Mutating an antibody Fv against a DUF2283 domain-containing protein

The target is a DUF2283 domain-containing protein: MKLEYDKSVDAAYIYLKYPLSDGEVKRSVECKKDIIFDFDDHGKLIGVEILNAKKVLGRKVIAESQTV

The starting Fv has heavy (HC) and light (LC) chains, each numbered sequentially: VH: QVQLVQSGAEVKKPGASVKVSCKASGYDFVRLVFSWVRQAPGQGIEWMGWINETSGYTNYAQKVQGRVTMTTDRSTSTAYMDLRSLRSDDTAVYYCARHNYVTSFVDNDYENEDVWGQGTTVTVSS VL: DVVMTQSPLSLPVTLGQPASISCRSSQSLLNSKGKNFLNWFQQRPGQSPRRLIYKASNRDSGVPDRFSGSGSGTDFTLKISRVEAEDVGFYYCMQERQAPYTFGGGTKVEIK

Backbone model:
Amino acid sequence: MKLEYDKSVDAAYIYLKYPLSDGEVKRSVECKKDIIFDFDDHGKLIGVEILNAKKVLGRKVIAESQTV
Amino acid sequence: QVQLVQSGAEVKKPGASVKVSCKASGYDFVRLVFSWVRQAPGQGIEWMGWINETSGYTNYAQKVQGRVTMTTDRSTSTAYMDLRSLRSDDTAVYYCARHNYVTSFVDNDYENEDVWGQGTTVTVSS
Amino acid sequence: DVVMTQSPLSLPVTLGQPASISCRSSQSLLNSKGKNFLNWFQQRPGQSPRRLIYKASNRDSGVPDRFSGSGSGTDFTLKISRVEAEDVGFYYCMQERQAPYTFGGGTKVEIK
């Protein structure tokens, strides 16, 4: 698993498969307003996007991420 | 093709406010934002800001920061842009667009929406 | 803010001939994954803008294949391989690398 953080938009991504190929995400489902689950075309969960990441994950988790 | 429907033209005096509506159809996608741009007569396109449709988070251009509020009403599929303290240089056609926000993390083409409203003319004059 | 500079500002072209529009950014539009956050928009006379190209080189659905985008970093090009009458209008580049998102000044394409 890999955690990335994009400071420019305050969003984080948890990769369950890394790296992701272009076009590999085929379906996405939002859960509450801040979380999006990404699935491949076989229904496998391959990633999770987290919006408002400083608030949702907290500073300690963000500090352990790789910045993009 | 789905089109956004914006509210009608407005004539305002300096110091007033204007609220433009932008109605969309459907809720089938994630990662959607409503973006607002404007185009003064004979000029290019100026980005004003966007609002995330689901989260309600906003990002405003600094030129209008403090004077603009963008909101959404999910029950009516409508976005709103409220611009206050109007000046003559706010005279423009205001466009809304509904599109996928650009993410740094994934590339996919299945949620690649780009839908625009017809524009709303706002005229600010004494 | 990221400044976007387009050239030429006016581009008269002959029907059936190629056209090329340049866009230059004041900062790199690449992220750490090598993706360029540059879009191209078309605005036909009297119409709303329409996105043609996203992430520098990807055509939107329904955009004719005579439109192509290229470039990376700070220098980008929109090409029309054979200009048709319906291609008249304004073309804008726009960056989405960092807020505030900014447009180029536009290029007017017209038939000479």

All structures and binding effects here are computed predictions, and experiments might disagree.

The first trial applies HC p.Asp107Arg and p.Asn108Ser to the starting design, our initial reference. HC Asp107 lies against the target's like-charged Asp22 and bonds backbone to backbone with Gly23, which HC Asn108 grazes. If tested, the pair should come out about level with the reference, which stays. HC Arg107 forms a salt bridge with target Glu49, but hydrogen bonds lost elsewhere may offset it.

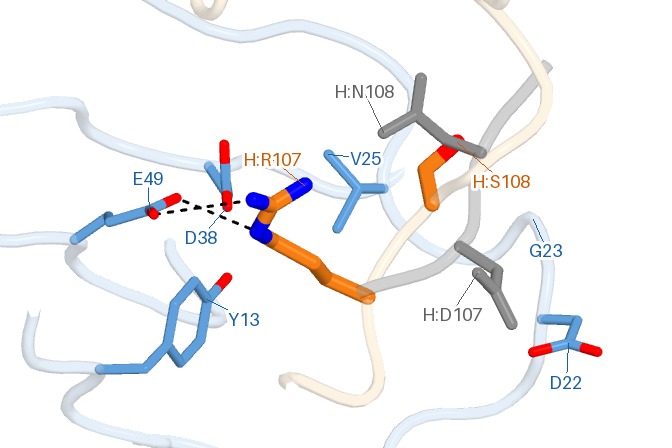
HC p.Asp107Arg and p.Asn108Ser near target Asp22 and Glu49, with old side chains gray, new ones orange and target residues blue. Only one of the repeated predictions is pictured each time, with dashes for its possible hydrogen bonds; some don't hold up in repeat predictions, and the text doesn't count them.

Next come HC p.Ser55Gln and p.Tyr101Arg. The serine skims target Lys33 and Asp34; the tyrosine hydrogen-bonds to Glu49. Their predicted effect is to improve binding, making this variant the reference. HC Gln55 rests against target Lys33 and Leu51, while HC Arg101 salt-bridges Glu49 and touches Leu51. Charge pairing and longer reach may both help.

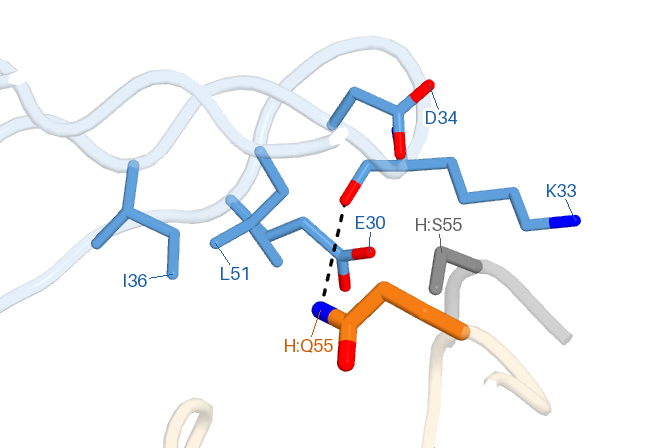
HC p.Ser55Gln near target Lys33, Asp34 and Leu51.

HC p.Arg31Leu and p.Arg101Trp replace two arginines paired with target Glu49; HC Arg31 also engages target Asp38, Ser28 and Ile36. The binder bearing them is predicted to stick far worse than the reference. It cannot be placed reliably, plausibly because hydrophobic side chains leave the acidic patch without partners.

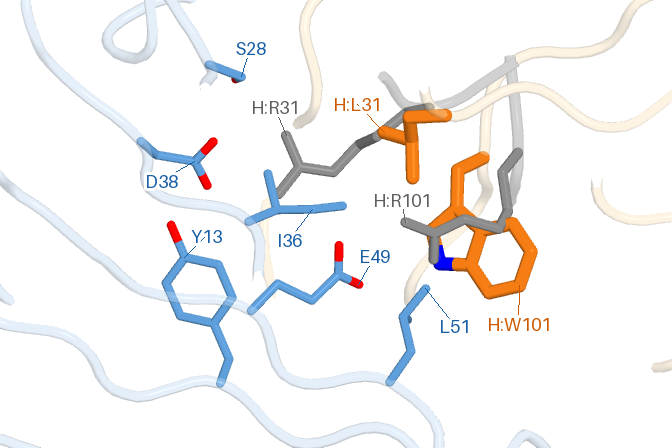
HC p.Arg31Leu and p.Arg101Trp, laid onto the reference pose, near target Asp38 and Glu49.

HC p.Arg101Tyr reverts the arginine facing target Glu49, while HC p.Val102Thr alters a residue without lasting contacts. In a test, this variant should fall behind the reference. The tyrosine offers Glu49 only a hydrogen bond, suggesting that the positive charge matters.

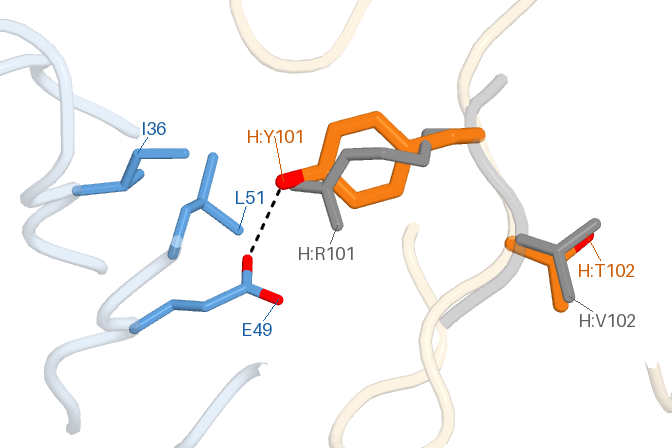
HC p.Arg101Tyr and p.Val102Thr near target Glu49 and Leu51.

HC p.Val106Ile changes a valine against target Tyr13 and Val25. Alongside it, HC p.Tyr110Asn removes a ring that spans target Val25 to Arg27 and hydrogen-bonds to Ser28. Together they improve modelled binding, and the reference takes both. HC Ile106 keeps the same partners, perhaps filling the space better. HC Asn110 hardly reaches the target, so the contacts do not readily explain the gain.

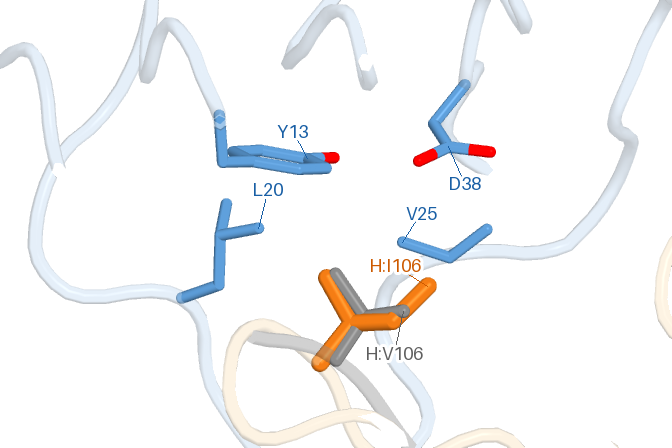
HC p.Val106Ile near target Tyr13 and Val25.

HC p.Arg31Ile and LC p.Lys33Leu replace the arginine bridging target Asp38 and Glu49 and the lysine engaging target Glu4 and Tyr15. This binder is expected to hold far less well than the reference. HC Ile31 keeps only target Ile36, LC Leu33 disengages, and the pose shifts. Lost salt bridges probably contribute, although HC Arg101 picks up target Asp38.

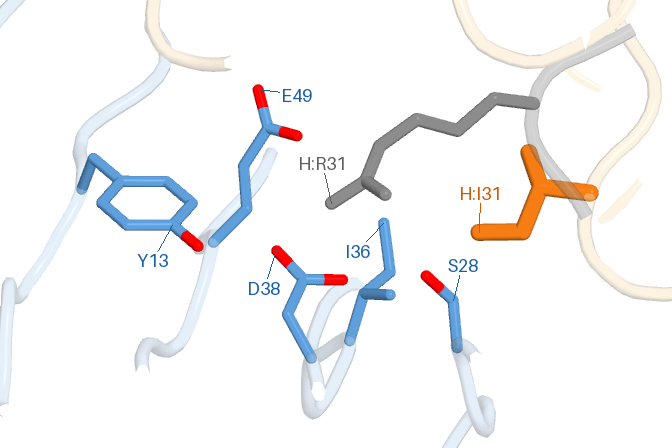
HC p.Arg31Ile near target Ile36, Asp38 and Glu49.

HC p.Thr54Leu and p.Asp107Ser alter a threonine grazing target Glu30 and the aspartate beside target Asp22. If tested, they should roughly match the reference, and neither is kept. The leucine leans on Glu30, and the serine preserves the backbone bond to target Gly23, hinting that the like-charge pairing costs little.

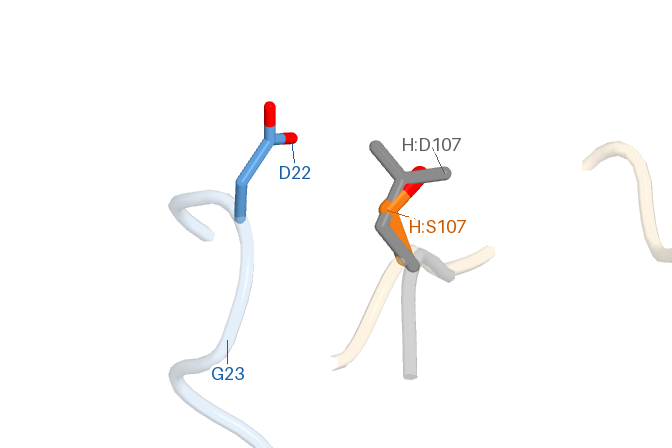
HC p.Asp107Ser near target Asp22 and Gly23.

HC p.Ile106Phe and p.Asp107Ile change neighbors that together cover target Tyr13, Val25, Asp22 and Gly23. What they do to predicted binding is reduce it relative to the reference. Those contacts persist, and the phenylalanine adds target Leu20. The cause is unclear, but extra contact evidently guarantees nothing.

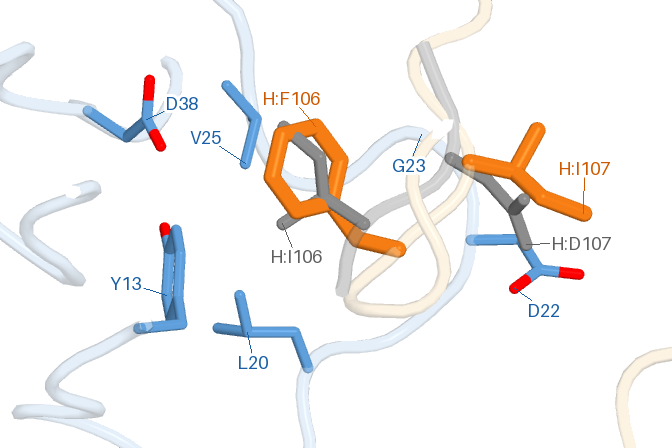
HC p.Ile106Phe and p.Asp107Ile near target Tyr13, Leu20 and Asp22.

HC p.Tyr57Leu comes with HC p.Phe105Tyr. The old tyrosine touches target Lys33, Asp34 and Leu51; the phenylalanine nestles among target Ala11, Ala12, Tyr13 and nearby acids. The resulting binder should stick far worse than the reference. No dependable pose emerges. The added hydroxyl may not fit, though either mutation could be responsible.

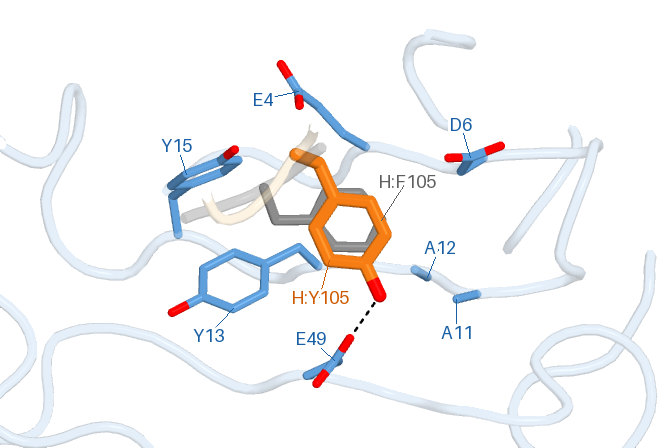
HC p.Phe105Tyr near target Ala11, Ala12 and Tyr13.

HC p.Arg101Ser and LC p.Ser32Arg replace a partner of target Glu49 and a serine brushing target Val68. In a test, they should trail the reference by far. LC Arg32 hydrogen-bonds to the backbone of target Thr67, while HC Ser101 loses touch. A positive charge elsewhere apparently cannot replace the salt bridge.

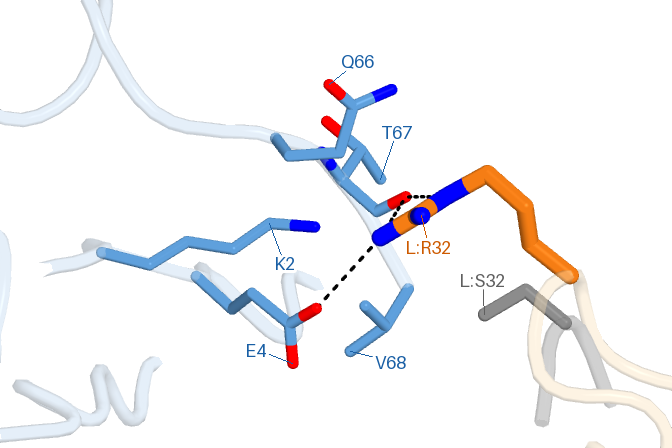
LC p.Ser32Arg near target Thr67 and Val68.

HC p.Tyr57Phe and p.Ser104Asp change residues that hydrogen-bond to target Asp34 and Asp6, respectively. They do essentially nothing to predicted binding, so the reference stands. HC Phe57 makes only glancing contact, and HC Asp104 faces a like charge. New contacts from HC Thr54 to target Glu30 and Lys33 may compensate.

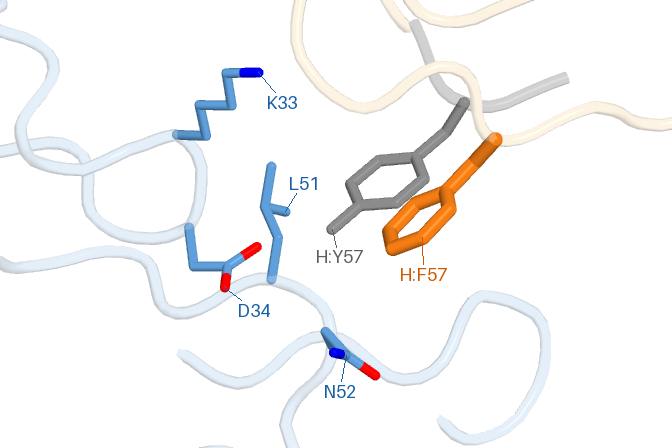
HC p.Tyr57Phe near target Asp34, Leu51 and Asn52.

HC p.Arg101Ser and LC p.Lys33Gly shorten the partners of target Glu49 and Glu4. The binder carrying both is predicted to hold far worse than the reference. Both salt bridges vanish, and new hydrogen bonds from LC Ser32 to target Glu4 and Tyr18 seem poor substitutes.

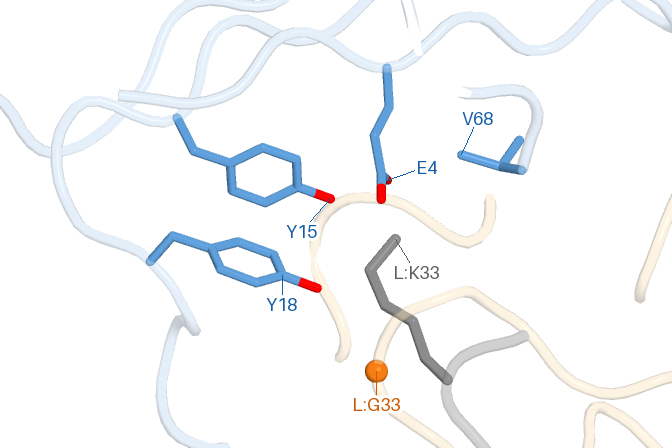
LC p.Lys33Gly near target Glu4, Tyr15 and Tyr18.

Another trial combines HC p.Arg31Ile, p.Tyr57Trp, p.Ile106Leu and p.Asn108Gly. On the target, the old residues respectively bridge Asp38 and Glu49, bond to Asp34, cover Tyr13 and Val25, and skim Val25. If tested, this variant should land far behind the reference. The pose shifts and HC Ile31 again retains only target Ile36, which implicates the missing arginine without isolating it.

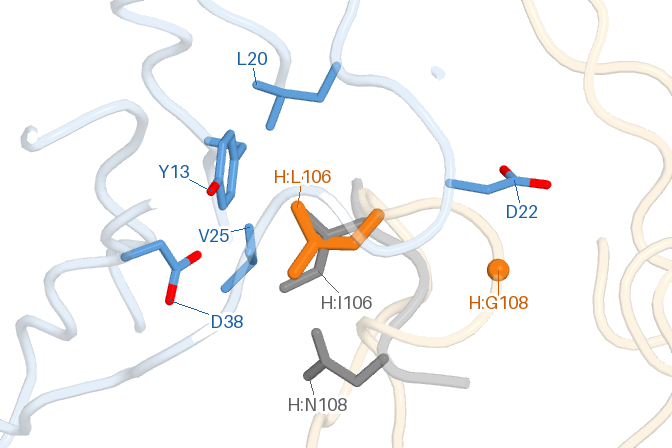
HC p.Ile106Leu and p.Asn108Gly near target Tyr13, Asp22 and Val25.

HC p.Tyr57His and p.Arg101Gln exchange the partners of target Asp34 and Glu49 for other polar residues. Their computed effect is to weaken binding relative to the reference. The histidine merely brushes target Asn52 and the glutamine finds no stable partner, so polarity alone seems insufficient.

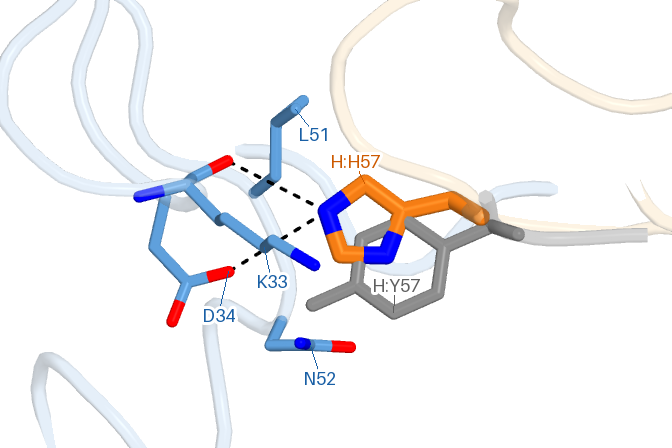
HC p.Tyr57His near target Asp34 and Asn52.

HC p.Arg101Ala and p.Asp107Gly trim the side chains facing target Glu49 and Asp22. This binder is expected to stick far worse than the reference, and its placement is uncertain. Losing the arginine is a likely cause; glycine may also loosen the loop.

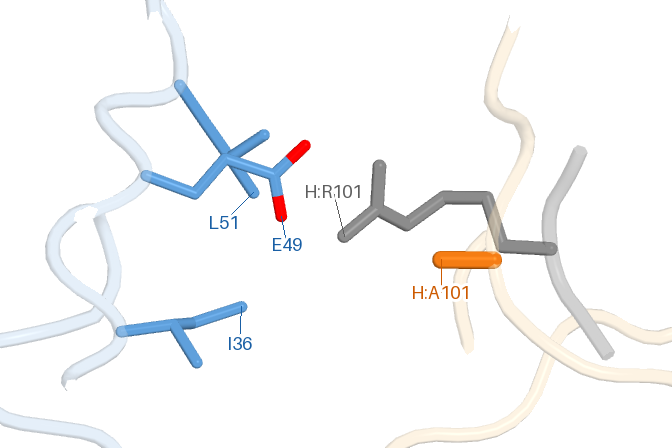
HC p.Arg101Ala, laid onto the reference pose, near target Glu49 and Leu51.

Next are HC p.Thr54Val, p.Ser104Ile, p.Asn110His and p.Glu113Arg. The threonine grazes target Glu30, the serine bonds to Asp6, the asparagine skims Val25 and Lys26, and the glutamate has no regular partner. If tested, the set should come out ahead of the reference, which it replaces. HC Val54 meets target Glu30 and Lys33, and HC Ile104 covers target Asp6 and Val68. HC His110 lies along target Val25 to Arg27, hydrogen-bonding to the Val25 backbone and Ser28. HC Arg113 makes no lasting contact but may complement the target's acidity from a distance. Any of these could contribute.

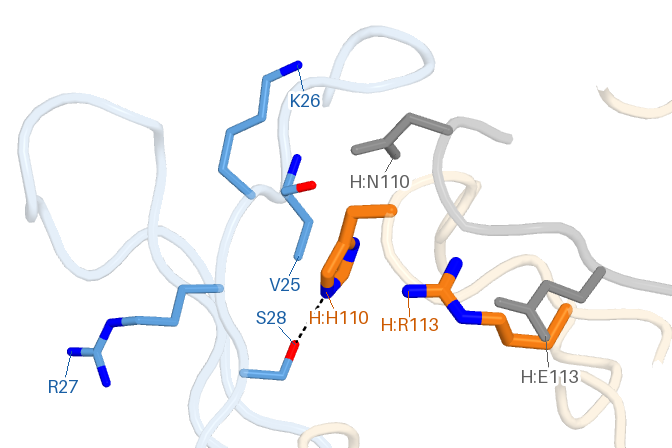
HC p.Asn110His and p.Glu113Arg with target Val25 to Ser28.

HC p.Asn100Ser and LC p.Leu29Val alter residues that do not consistently touch the target. They leave predicted binding essentially unchanged, and the reference stays. Neither replacement engages the target, which probably explains the tie.

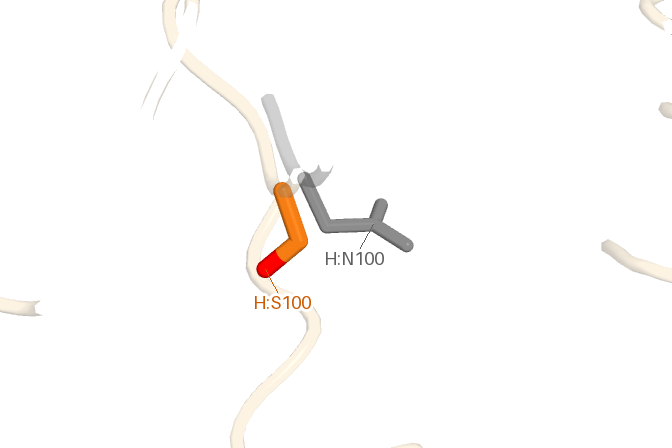
HC p.Asn100Ser, with no target residue close enough to draw.

The best design carries HC p.Thr54Val, p.Ser55Gln, p.Tyr101Arg, p.Ser104Ile, p.Val106Ile, p.Tyr110His and p.Glu113Arg. It has a confidently modelled interface and is predicted to bind far better than the start.

Its sequence is: VH: QVQLVQSGAEVKKPGASVKVSCKASGYDFVRLVFSWVRQAPGQGIEWMGWINEVQGYTNYAQKVQGRVTMTTDRSTSTAYMDLRSLRSDDTAVYYCARHNRVTIFIDNDHENRDVWGQGTTVTVSS VL: DVVMTQSPLSLPVTLGQPASISCRSSQSLLNSKGKNFLNWFQQRPGQSPRRLIYKASNRDSGVPDRFSGSGSGTDFTLKISRVEAEDVGFYYCMQERQAPYTFGGGTKVEIK

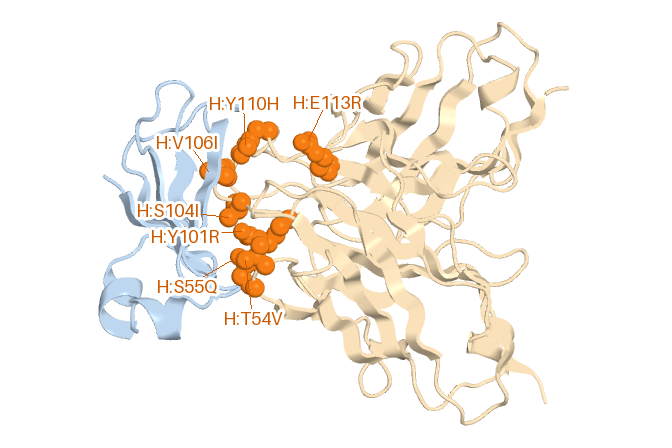
The final complex, target pale blue and binder pale orange, with side chains that differ from the start as orange spheres.

The predictions favor positive charges placed directly against the target's acids: HC Arg31 at Asp38 and Glu49, HC Arg101 at Glu49, and probably LC Lys33 at Glu4. LC Lys35, never varied, pairs with target Asp22. Around these, they favor hydrophobic packing, with HC Phe105 against target Ala11 to Tyr13 and branched aliphatic side chains at HC positions 54, 104 and 106. HC Gln55, HC Tyr57 and HC His110 combine packing with hydrogen bonds, while HC position 107 tolerates differing charges.

Since mutations always come in groups, individual preferences remain inferences. The predictions argue most consistently against replacing either salt-bridging arginine, and more tentatively against removing LC Lys33, adding a hydroxyl to HC Phe105 or putting an aromatic ring at HC position 106.